The target is the B12-binding domain of dimethylamine corrinoid protein 2 from Methanosarcina acetivorans.

Target sequence: LGVIVNGTVEGDVHDIGKSIVSTMLQSAGFEVHDIGRDVPIKNFVEKAKEVNADMIGLSALMTTTMQGQRDVIELLKEEGMRERVKVMVGGAPATQAWADKIGADCYAENASEAVAKAKELLLGK

Starting minibinder sequence: SKLRKAIRAGKKWVREQAIELARKHGLSADEIVSKLSDPIFEKVVELLREYGLDGASNPIEYLANLSIAYTALSKEAARVAAELRQ

Folding the sequences together gives this model.
């Protein structure tokens, strides 16, 4: 169905919500590479290259770590990858307005939304 | 719905916890959110059980409810912590 790299951004040690998303994406049939929490910005991009990811999921649970979501998007642009990798953002402080501001492809409020939006973006649904 | 009632109760609990941490312990907003992450998960599990939503049916439905409730309570913690930030 598609290859997704999912993780919680650097400086953020919260793992519970991200793990639920990973499990539900896997159950829906996606190939999910859950790279954990406190993930260095560069590691998202490096893993996406390694597995030829179609999407990167970025979780942040604190307002101070939300900047890491923007940083991944900027690094994707710098690496020439932004056009071929979809970016989903989530986490308690994130909003649709924030996703729009940083240039993410979608915002998912919860794991069910993450599955629905991943299908929409990767499968044309 | 049962889920909405559980979430409403959980938000009340979260607000009380965040205020307590901010006022008695002098924690920053990020410290409050960080400290509440595990307690919020434990509270969500408890609330889902109390409101009859405890995974006796479809495991995927339980995970969806868990995600919805955990997210709602975590957002409430962030909201309260931001309001208390100096």
């Amino acid at each position: 169905l598609g290859v997704i790299v999912n993780g919680t951004v650097e400086g953020d040690v919260h793992d519970i919500g991200k793990s639920i998303v990973s499990t539900m994406l896997q159950s829906a049939g996606f190939e999910v590479h859950d790279i954990g929490r406190d993930v260095p910005i560069k590691n998202f991009v490096e893993k996406a290259k390694e597995v030829n990811a179609d999407m990167i999921g970025l979780s942040a649970l604190m307002t101070t770590t939300m900047q890491g979501q923007r940083d991944v998007i900027e690094l994707l642009k710098e690496e020439g990858m932004r056009e071929r990798v979809k970016v989903m953002v989530g986490g308690a402080p994130a909003t649709q307005a924030w996703a729009d501001k940083i240039g993410a492809d979608c915002y998912a409020e919860n794991a069910s939304e993450a599955v629905a939006k991943a299908k929409e973006l990767l499968l044309g649904k | 719905s049962k889920l909405r009632k559980a979430i409403r109760a959980g938000k009340k609990w979260v607000r009380e916890q965040a205020i307590e941490l901010a006022r008695k312990h002098g924690l920053s907003a990020d410290e409050i959110v960080s400290k509440l992450s595990d307690p919020i998960f434990e509270k969500v599990v408890e609330l889902l059980r109390e409101y009859g939503l405890d995974g006796a049916s479809n495991p995927i439905e339980y995970l969806a409810n868990l995600s919805i409730a955990y997210t709602a309570l975590s957002k409430e913690a962030a909201r309260v912590a931001a309001e208390l930030r100096q």

All structures and binding outcomes here are computed predictions, not measurements.

## Candidate 1: position 71

Editing the binder's threonine 71 to serine gives a predicted increase in binding over the starting design. The starting design cannot be placed reliably on the target, whereas the edited binder settles into position, with Ser71 on helix 3 hydrogen bonding to the backbone of target Glu109. Serine keeps threonine's hydroxyl but lacks its methyl group, which may let it approach that backbone more easily. This candidate becomes the template, meaning the best design so far, to which subsequent edits are made.

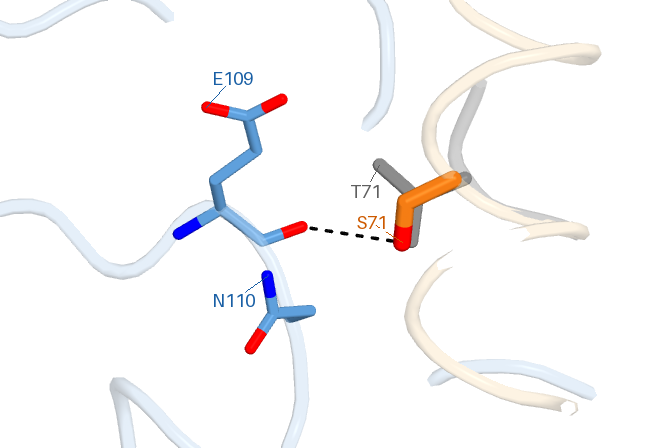
Threonine 71 to serine beside target Glu109 and Asn110, with the old side chain in gray, the new one in orange and target residues in blue. These views use one predicted model apiece and draw its polar contacts as dashes; only those that persist from model to model count as bonds in the text.

## Candidate 2: positions 60, 68 and 70

The modeled complex suggests that changing isoleucine 60 to leucine, isoleucine 68 to valine and tyrosine 70 to phenylalanine leaves binding about the same as the template's. All are conservative edits on helix 3. Leu60 rests against target Ser27, which isoleucine only grazes. Val68 keeps the contact with target Asn110, and the ring at position 70 shifts from target Ile16 to His14.

Elsewhere, binder Asp30, Val33 and Leu63 gain contacts with target Thr63, Leu61 and Ile20, respectively, while binder Ser34 loses its hydrogen bond to target His14. The gains and losses may offset one another. The edits are not kept.

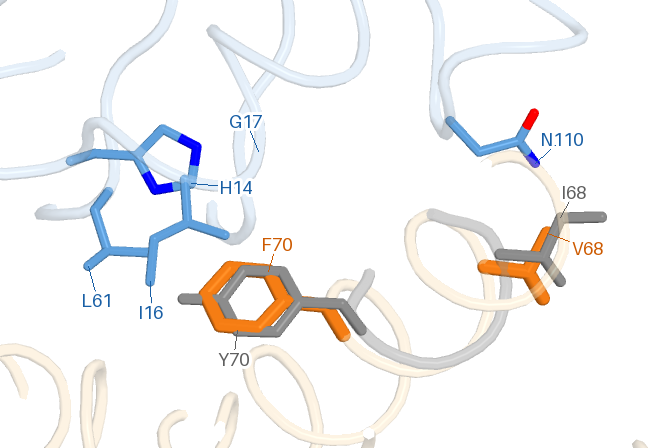
Tyrosine 70 to phenylalanine and isoleucine 68 to valine, with target His14, Ile16 and Asn110.

## Candidate 3: position 68

As a result of changing isoleucine 68 to glutamine, predicted affinity decreases. In the template, Ile68 lies against target Asn110; with glutamine, the binder's placement becomes uncertain. Although asparagine is polar, this spot seems to prefer a compact nonpolar partner to a flexible amide, which would also explain why valine keeps the contact. The template retains Ile68.

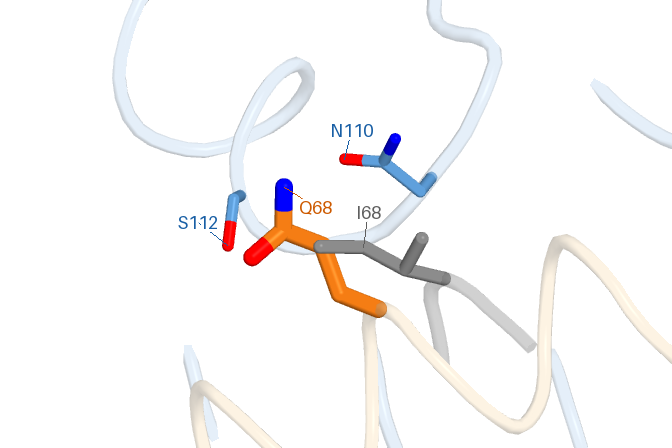
Isoleucine 68 to glutamine, with target Asn110 and Ser112.

## Candidate 4: positions 35, 37, 70 and 74

After the edits lysine 35 to arginine, serine 37 to tyrosine, tyrosine 70 to phenylalanine and serine 74 to methionine, predicted affinity stands far above that of the template. On helix 2, the small Ser37 only brushes target His14, Ile16 and Leu61. Tyr37 sits against these residues and hydrogen bonds to the backbone of target Asp15, Ile16 and Gly17, where a loop runs into a helix. Tyrosine suits such a site because its ring fills space while its hydroxyl reaches exposed backbone groups.

On helix 3, Phe70 keeps the contact with target Ile16 and adds Gly17. Met74 lightly touches target Leu61 and Ala92, where serine grazes only Ala92. Position 35, on helix 2, has no stable contact before or after. Tyr37 is the likeliest source of the gain, though it is not tested alone. All the edits enter the template.

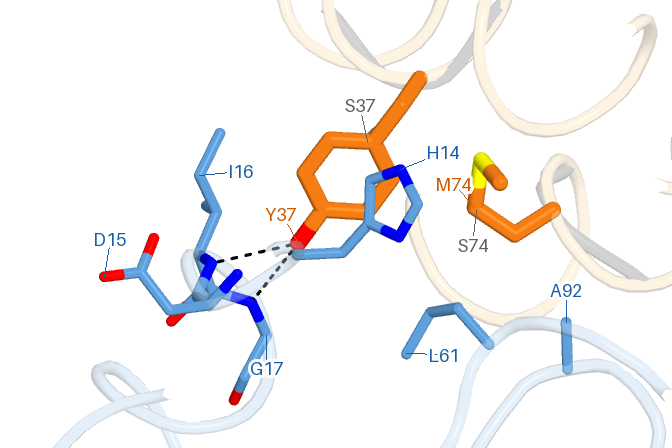
Serine 37 to tyrosine and serine 74 to methionine, with target His14, Asp15, Ile16, Gly17, Leu61 and Ala92.

## Candidate 5: position 38

Introduced into the template, aspartate 38 to glutamate produces essentially no change in predicted binding. Asp38, on helix 2, makes only glancing contact with target Ile16, and the longer Glu38 finds no lasting partner. The charge is preserved, and an acidic group probably gains little from brushing a hydrophobic one. The template stays as it is.

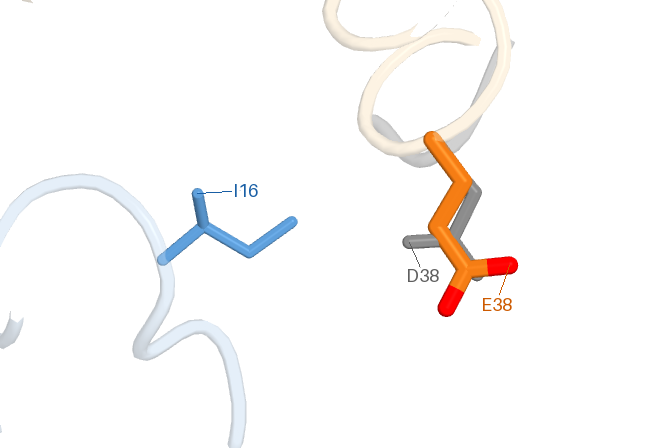
Aspartate 38 to glutamate, with target Ile16.

## Candidate 6: positions 37, 63 and 67

For tyrosine 37 to asparagine, leucine 63 to methionine and serine 67 to tryptophan, the predicted change in binding is a large decrease. The binder no longer docks in a dependable way. In the template, Tyr37 fits against the target's His14 loop, while on helix 3 Leu63 meets target Ile20 and Met24, and Ser67 nestles against target Ala111 and hydrogen bonds to its backbone.

Asparagine probably lacks the reach of tyrosine, and tryptophan may be too bulky for the space serine occupies. The effects cannot be separated, and none of the edits is kept.

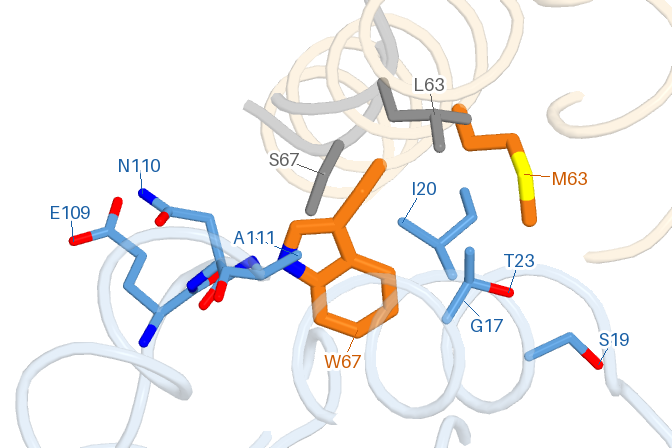
Serine 67 to tryptophan and leucine 63 to methionine, with target residues including Ile20, Thr23 and Ala111.

## Candidate 7: positions 2, 40 and 70

Modeling suggests that lysine 2 to arginine, isoleucine 40 to threonine and phenylalanine 70 to histidine together loosen binding relative to the template. Positions 2 and 40, on helices 1 and 2, do not engage the target in either form. Phe70 covers target Ile16 and Gly17, but His70 holds no steady contact, plausibly because a smaller, more polar ring matches this nonpolar patch less well than phenylalanine or tyrosine.

The interface also shifts. Binder Tyr37 loses its packing against target Ile16, and binder Leu63 leaves target Met24. New contacts from binder Phe41 to target Ile20 and from binder Ile60 to target Ser27 apparently do not compensate. The edits are dropped.

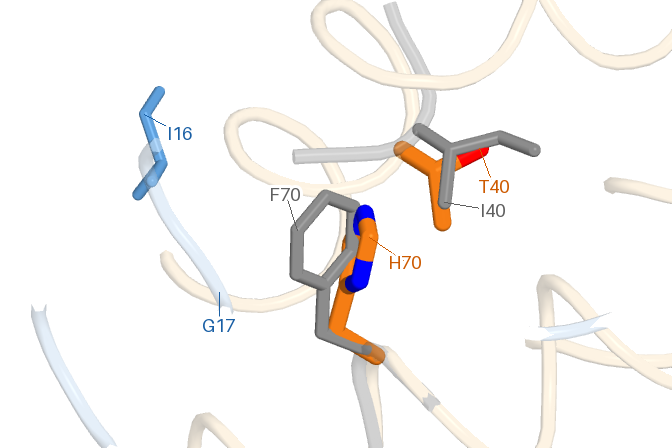
Phenylalanine 70 to histidine and isoleucine 40 to threonine, with target Ile16 and Gly17.

## Candidate 8: positions 37, 64 and 71

As a result of changing tyrosine 37 to serine, alanine 64 to arginine and serine 71 to threonine, predicted affinity falls sharply. No convincing bound arrangement remains. Positions 37 and 71 revert to their starting residues, removing the tyrosine ring and putting a methyl group back beside the hydroxyl that bonds to target Glu109. On helix 3, Ala64 sits against target Met24, where a long, charged arginine may fit poorly. Any of these could contribute, and the template is unchanged.

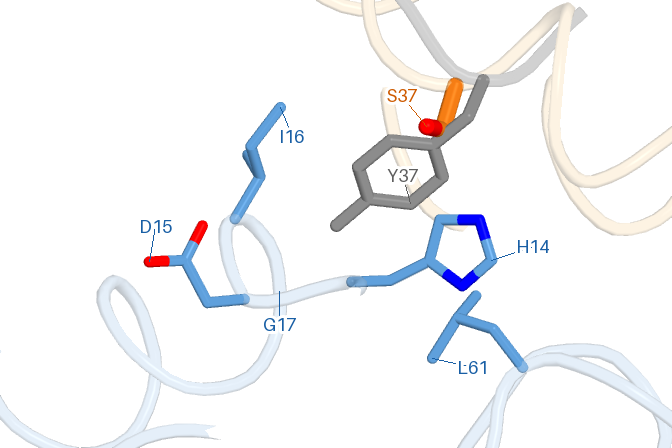
Tyrosine 37 to serine, with target His14, Asp15, Ile16, Gly17 and Leu61.

## Candidate 9: positions 37, 41, 71 and 81

With tyrosine 37 to alanine, phenylalanine 41 to glutamate, serine 71 to asparagine and alanine 81 to valine, computed affinity stands far below the template's. The binder's position on the target is unresolved. Tyr37 and Phe41, both on helix 2, normally flank target Ile16, so replacing them with a methyl group and a carboxylate probably strips away its hydrophobic cover. Asparagine may also fail to reproduce the bond from binder Ser71 to target Glu109. Ala81, on helix 3, has no stable contact to lose. No single edit can be blamed, and all are discarded.

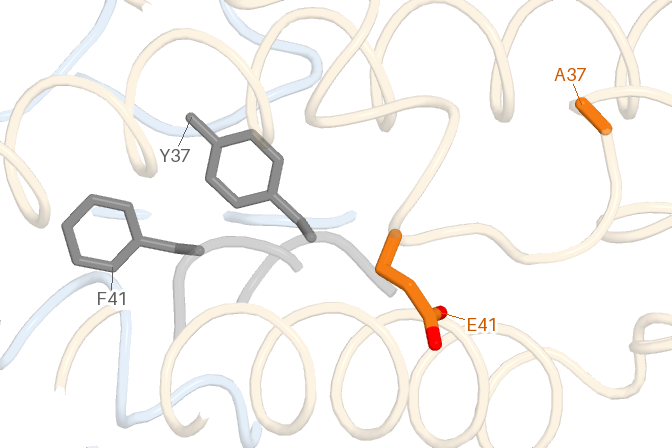
Tyrosine 37 to alanine and phenylalanine 41 to glutamate, with the old binder overlaid on the new pose and no target residue near enough to draw.

## Candidate 10: position 42

Introduced into the template, glutamate 42 to alanine leaves predicted binding about level. Neither side chain at this helix 2 position holds on to the target. Farther away, binder Ala78 gains contact with target Ala92, while binder Lys75 loses its packing there and its hydrogen bonds to the backbone of target Ala92 and Ala94. The exchange appears roughly neutral, and the template keeps Glu42.

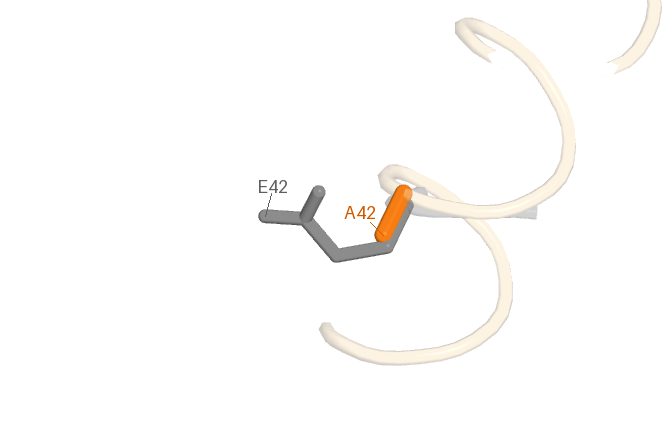
Glutamate 42 to alanine, with no target residue within drawing range.

## Candidate 11: positions 5, 18 and 38

For lysine 5 to alanine, alanine 18 to valine and aspartate 38 to glutamate, the computed change in binding is a slight increase. Positions 5 and 18, on helix 1, have no persistent target contact before or after, and Glu38 again gives up a faint touch on target Ile16. The contacts do not explain the gain. Because the edit at position 38 is neutral alone, the helix 1 edits may help indirectly. This candidate becomes the template.

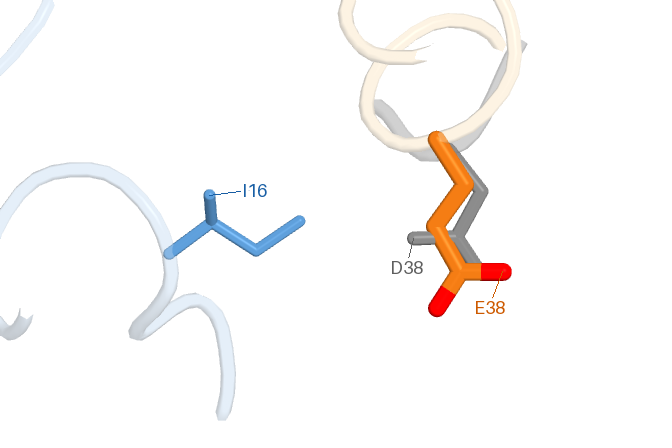
Aspartate 38 to glutamate, shown near target Ile16.

## Candidate 12: positions 30, 67 and 68

The modeled complex suggests that aspartate 30 to tyrosine, serine 67 to leucine and isoleucine 68 to histidine greatly weaken binding compared with the template. The binder has no trustworthy placement. In the template, Asp30 on helix 2 lies against target Met62 and Thr63 and hydrogen bonds to both the backbone and side chains of target Thr63 and Thr64. A short carboxylate suits this cluster of donors at the start of a helix, and tyrosine is unlikely to replace it.

Leu67 also lacks the hydroxyl that bonds to target Ala111, and His68 brings polarity where glutamine already fares poorly. Each edit is a plausible cause, and none is carried forward.

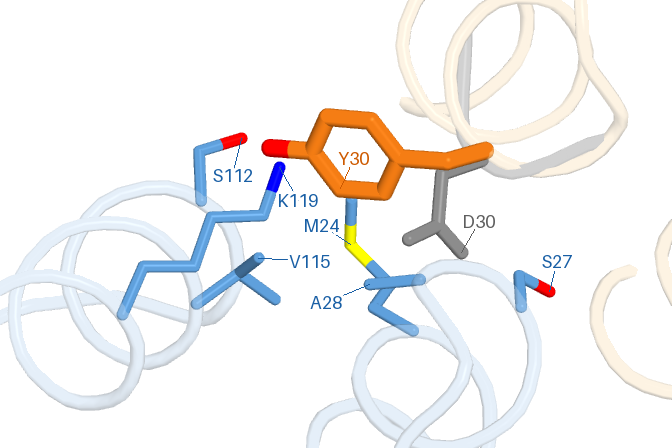
Aspartate 30 to tyrosine, with the old binder overlaid on the new pose, near target Met24, Ser27, Ala28, Ser112, Val115 and Lys119.

## Candidate 13: positions 30 and 74

As a result of changing aspartate 30 to tyrosine and methionine 74 to valine, expected affinity drops steeply. Docking is again uncertain, this time with binder Ser67 and Ile68 intact, which strengthens the case that the bonds from Asp30 to the target threonines matter. However, the template's Met74 now rests against target Leu61, and valine is both shorter and less favorable in a helix, so it may share responsibility. Neither edit is kept.

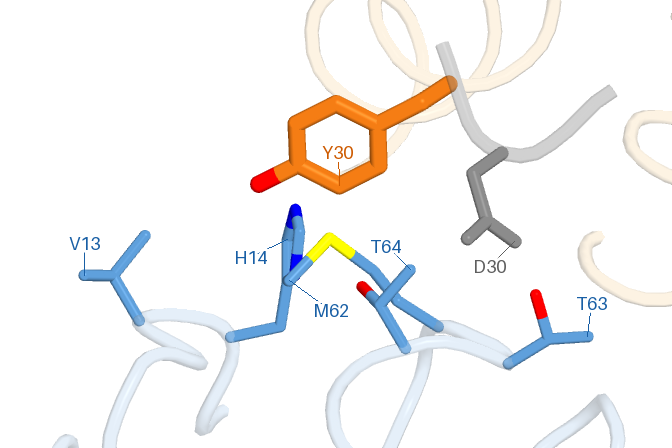
Aspartate 30 to tyrosine, with target His14, Met62, Thr63 and Thr64.

## Candidate 14: positions 2, 40 and 78

After the edits lysine 2 to arginine, isoleucine 40 to threonine and alanine 78 to leucine, predicted affinity stands above the template's. Ala78, on helix 3, has no steady partner, whereas Leu78 reaches target Ala92 and Pro93, a loop surface suited to a larger nonpolar side chain. Positions 2 and 40 still do not engage the target, so leucine is the probable contributor, although it is not isolated. The result also points to His70 as the likely liability in candidate 7, which shares the other edits. All the edits join the template.

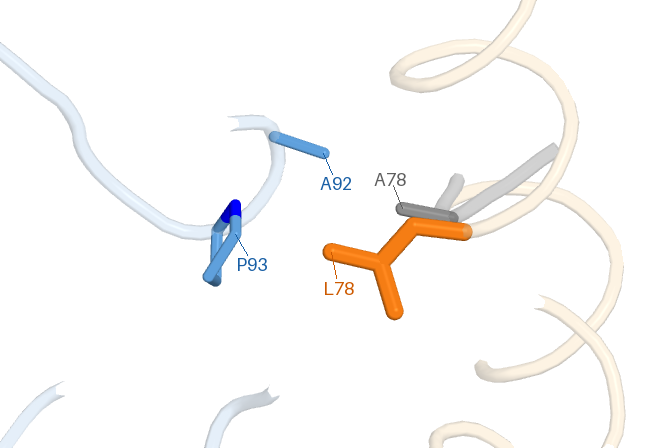
Alanine 78 to leucine, with target Ala92 and Pro93.

## Candidate 15: positions 25 and 26

Introduced into the template, histidine 25 to glutamate and glycine 26 to aspartate produce a slight gain in predicted binding. Both lie in the binder loop before helix 2 and form no lasting target contact in either version, so direct contacts do not account for the result. Added negative charge or reduced loop flexibility might play a part. Both edits are kept.

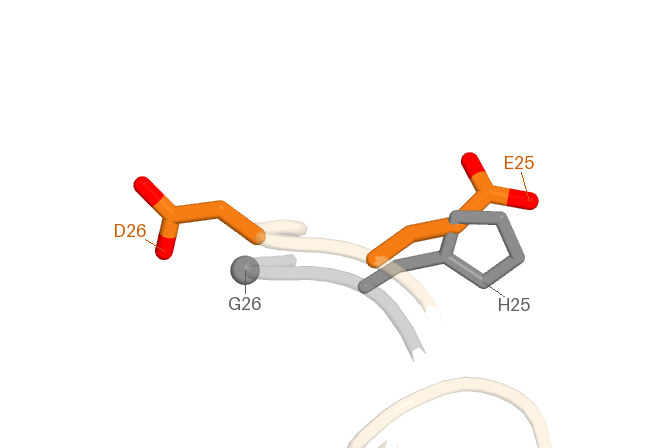
Histidine 25 to glutamate and glycine 26 to aspartate, with no target residue close enough to show.

## Candidate 16: positions 37, 63 and 75

For tyrosine 37 to leucine, leucine 63 to histidine and lysine 75 to arginine, the predicted effect is a large loss of binding. The model yields no reliable complex. Leucine cannot make the side-chain hydrogen bonds that join Tyr37 to the backbone of target Ile16 and Gly17. Histidine places a polar ring where Leu63 meets target Ile20, Thr23 and Met24.

The template's Lys75, on helix 3, lies along target Ala92 and Glu109 and hydrogen bonds to target Tyr107 and the backbone of Ala92 and Ala94. Arginine keeps the charge, but its broad, flat tip may not fit that arrangement. The individual effects are unknown, and the template stands.

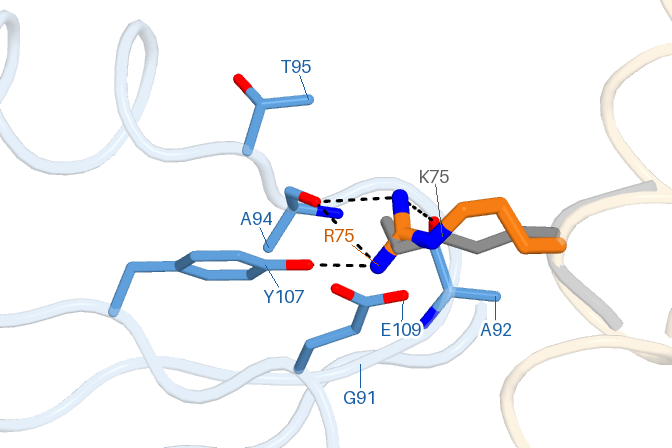
Lysine 75 to arginine, with target Ala92, Ala94, Tyr107 and Glu109.

## The resulting design

Candidate 15 is the best design overall, with predicted binding far above that of the start. It carries the edits from candidates 1, 4, 11, 14 and 15.

Final sequence: SRLRAAIRAGKKWVREQVIELARKEDLSADEIVSRLYEPTFEKVVELLREYGLDGASNPIEYLANLSIAFSALMKEALRVAAELRQ

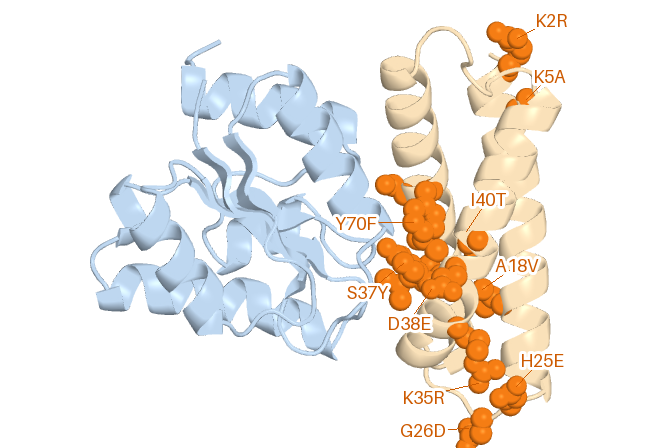
The whole final complex, with the target in pale blue, the binder in pale orange and side chains that differ from the start as orange spheres.

## What this target wants from a binder

The predictions favor an interface carried by binder helices 2 and 3, combining nonpolar packing with hydrogen bonds to the target's backbone. On helix 2, they favor aspartate at position 30 for target Thr63 and Thr64, and tyrosine at 37 to fill the space by target His14, Ile16 and Leu61 while bonding to nearby backbone. Binder Val33, Ser34 and Phe41 support the same region.

On helix 3, they favor nonpolar side chains: leucine at 63 and 66 and alanine at 64 along the target's Ile20 to Met24 stretch, a branched aliphatic residue at 68, a phenyl ring at 70, methionine at 74 against target Leu61, and leucine at 78 against target Thr63, Ala92 and Pro93. Among these, small serines at 67 and 71 and lysine at 75 supply hydrogen bonds to the target's backbone.

The predictions argue against removing the tyrosine at 37, adding bulk at 30, 64, 67 or 71, and placing polar or charged residues at 41, 63, 68 or 70. Only the preferences for serine over threonine at 71 and isoleucine over glutamine at 68 rest on single edits; the others are inferred from combined edits and modeled contacts.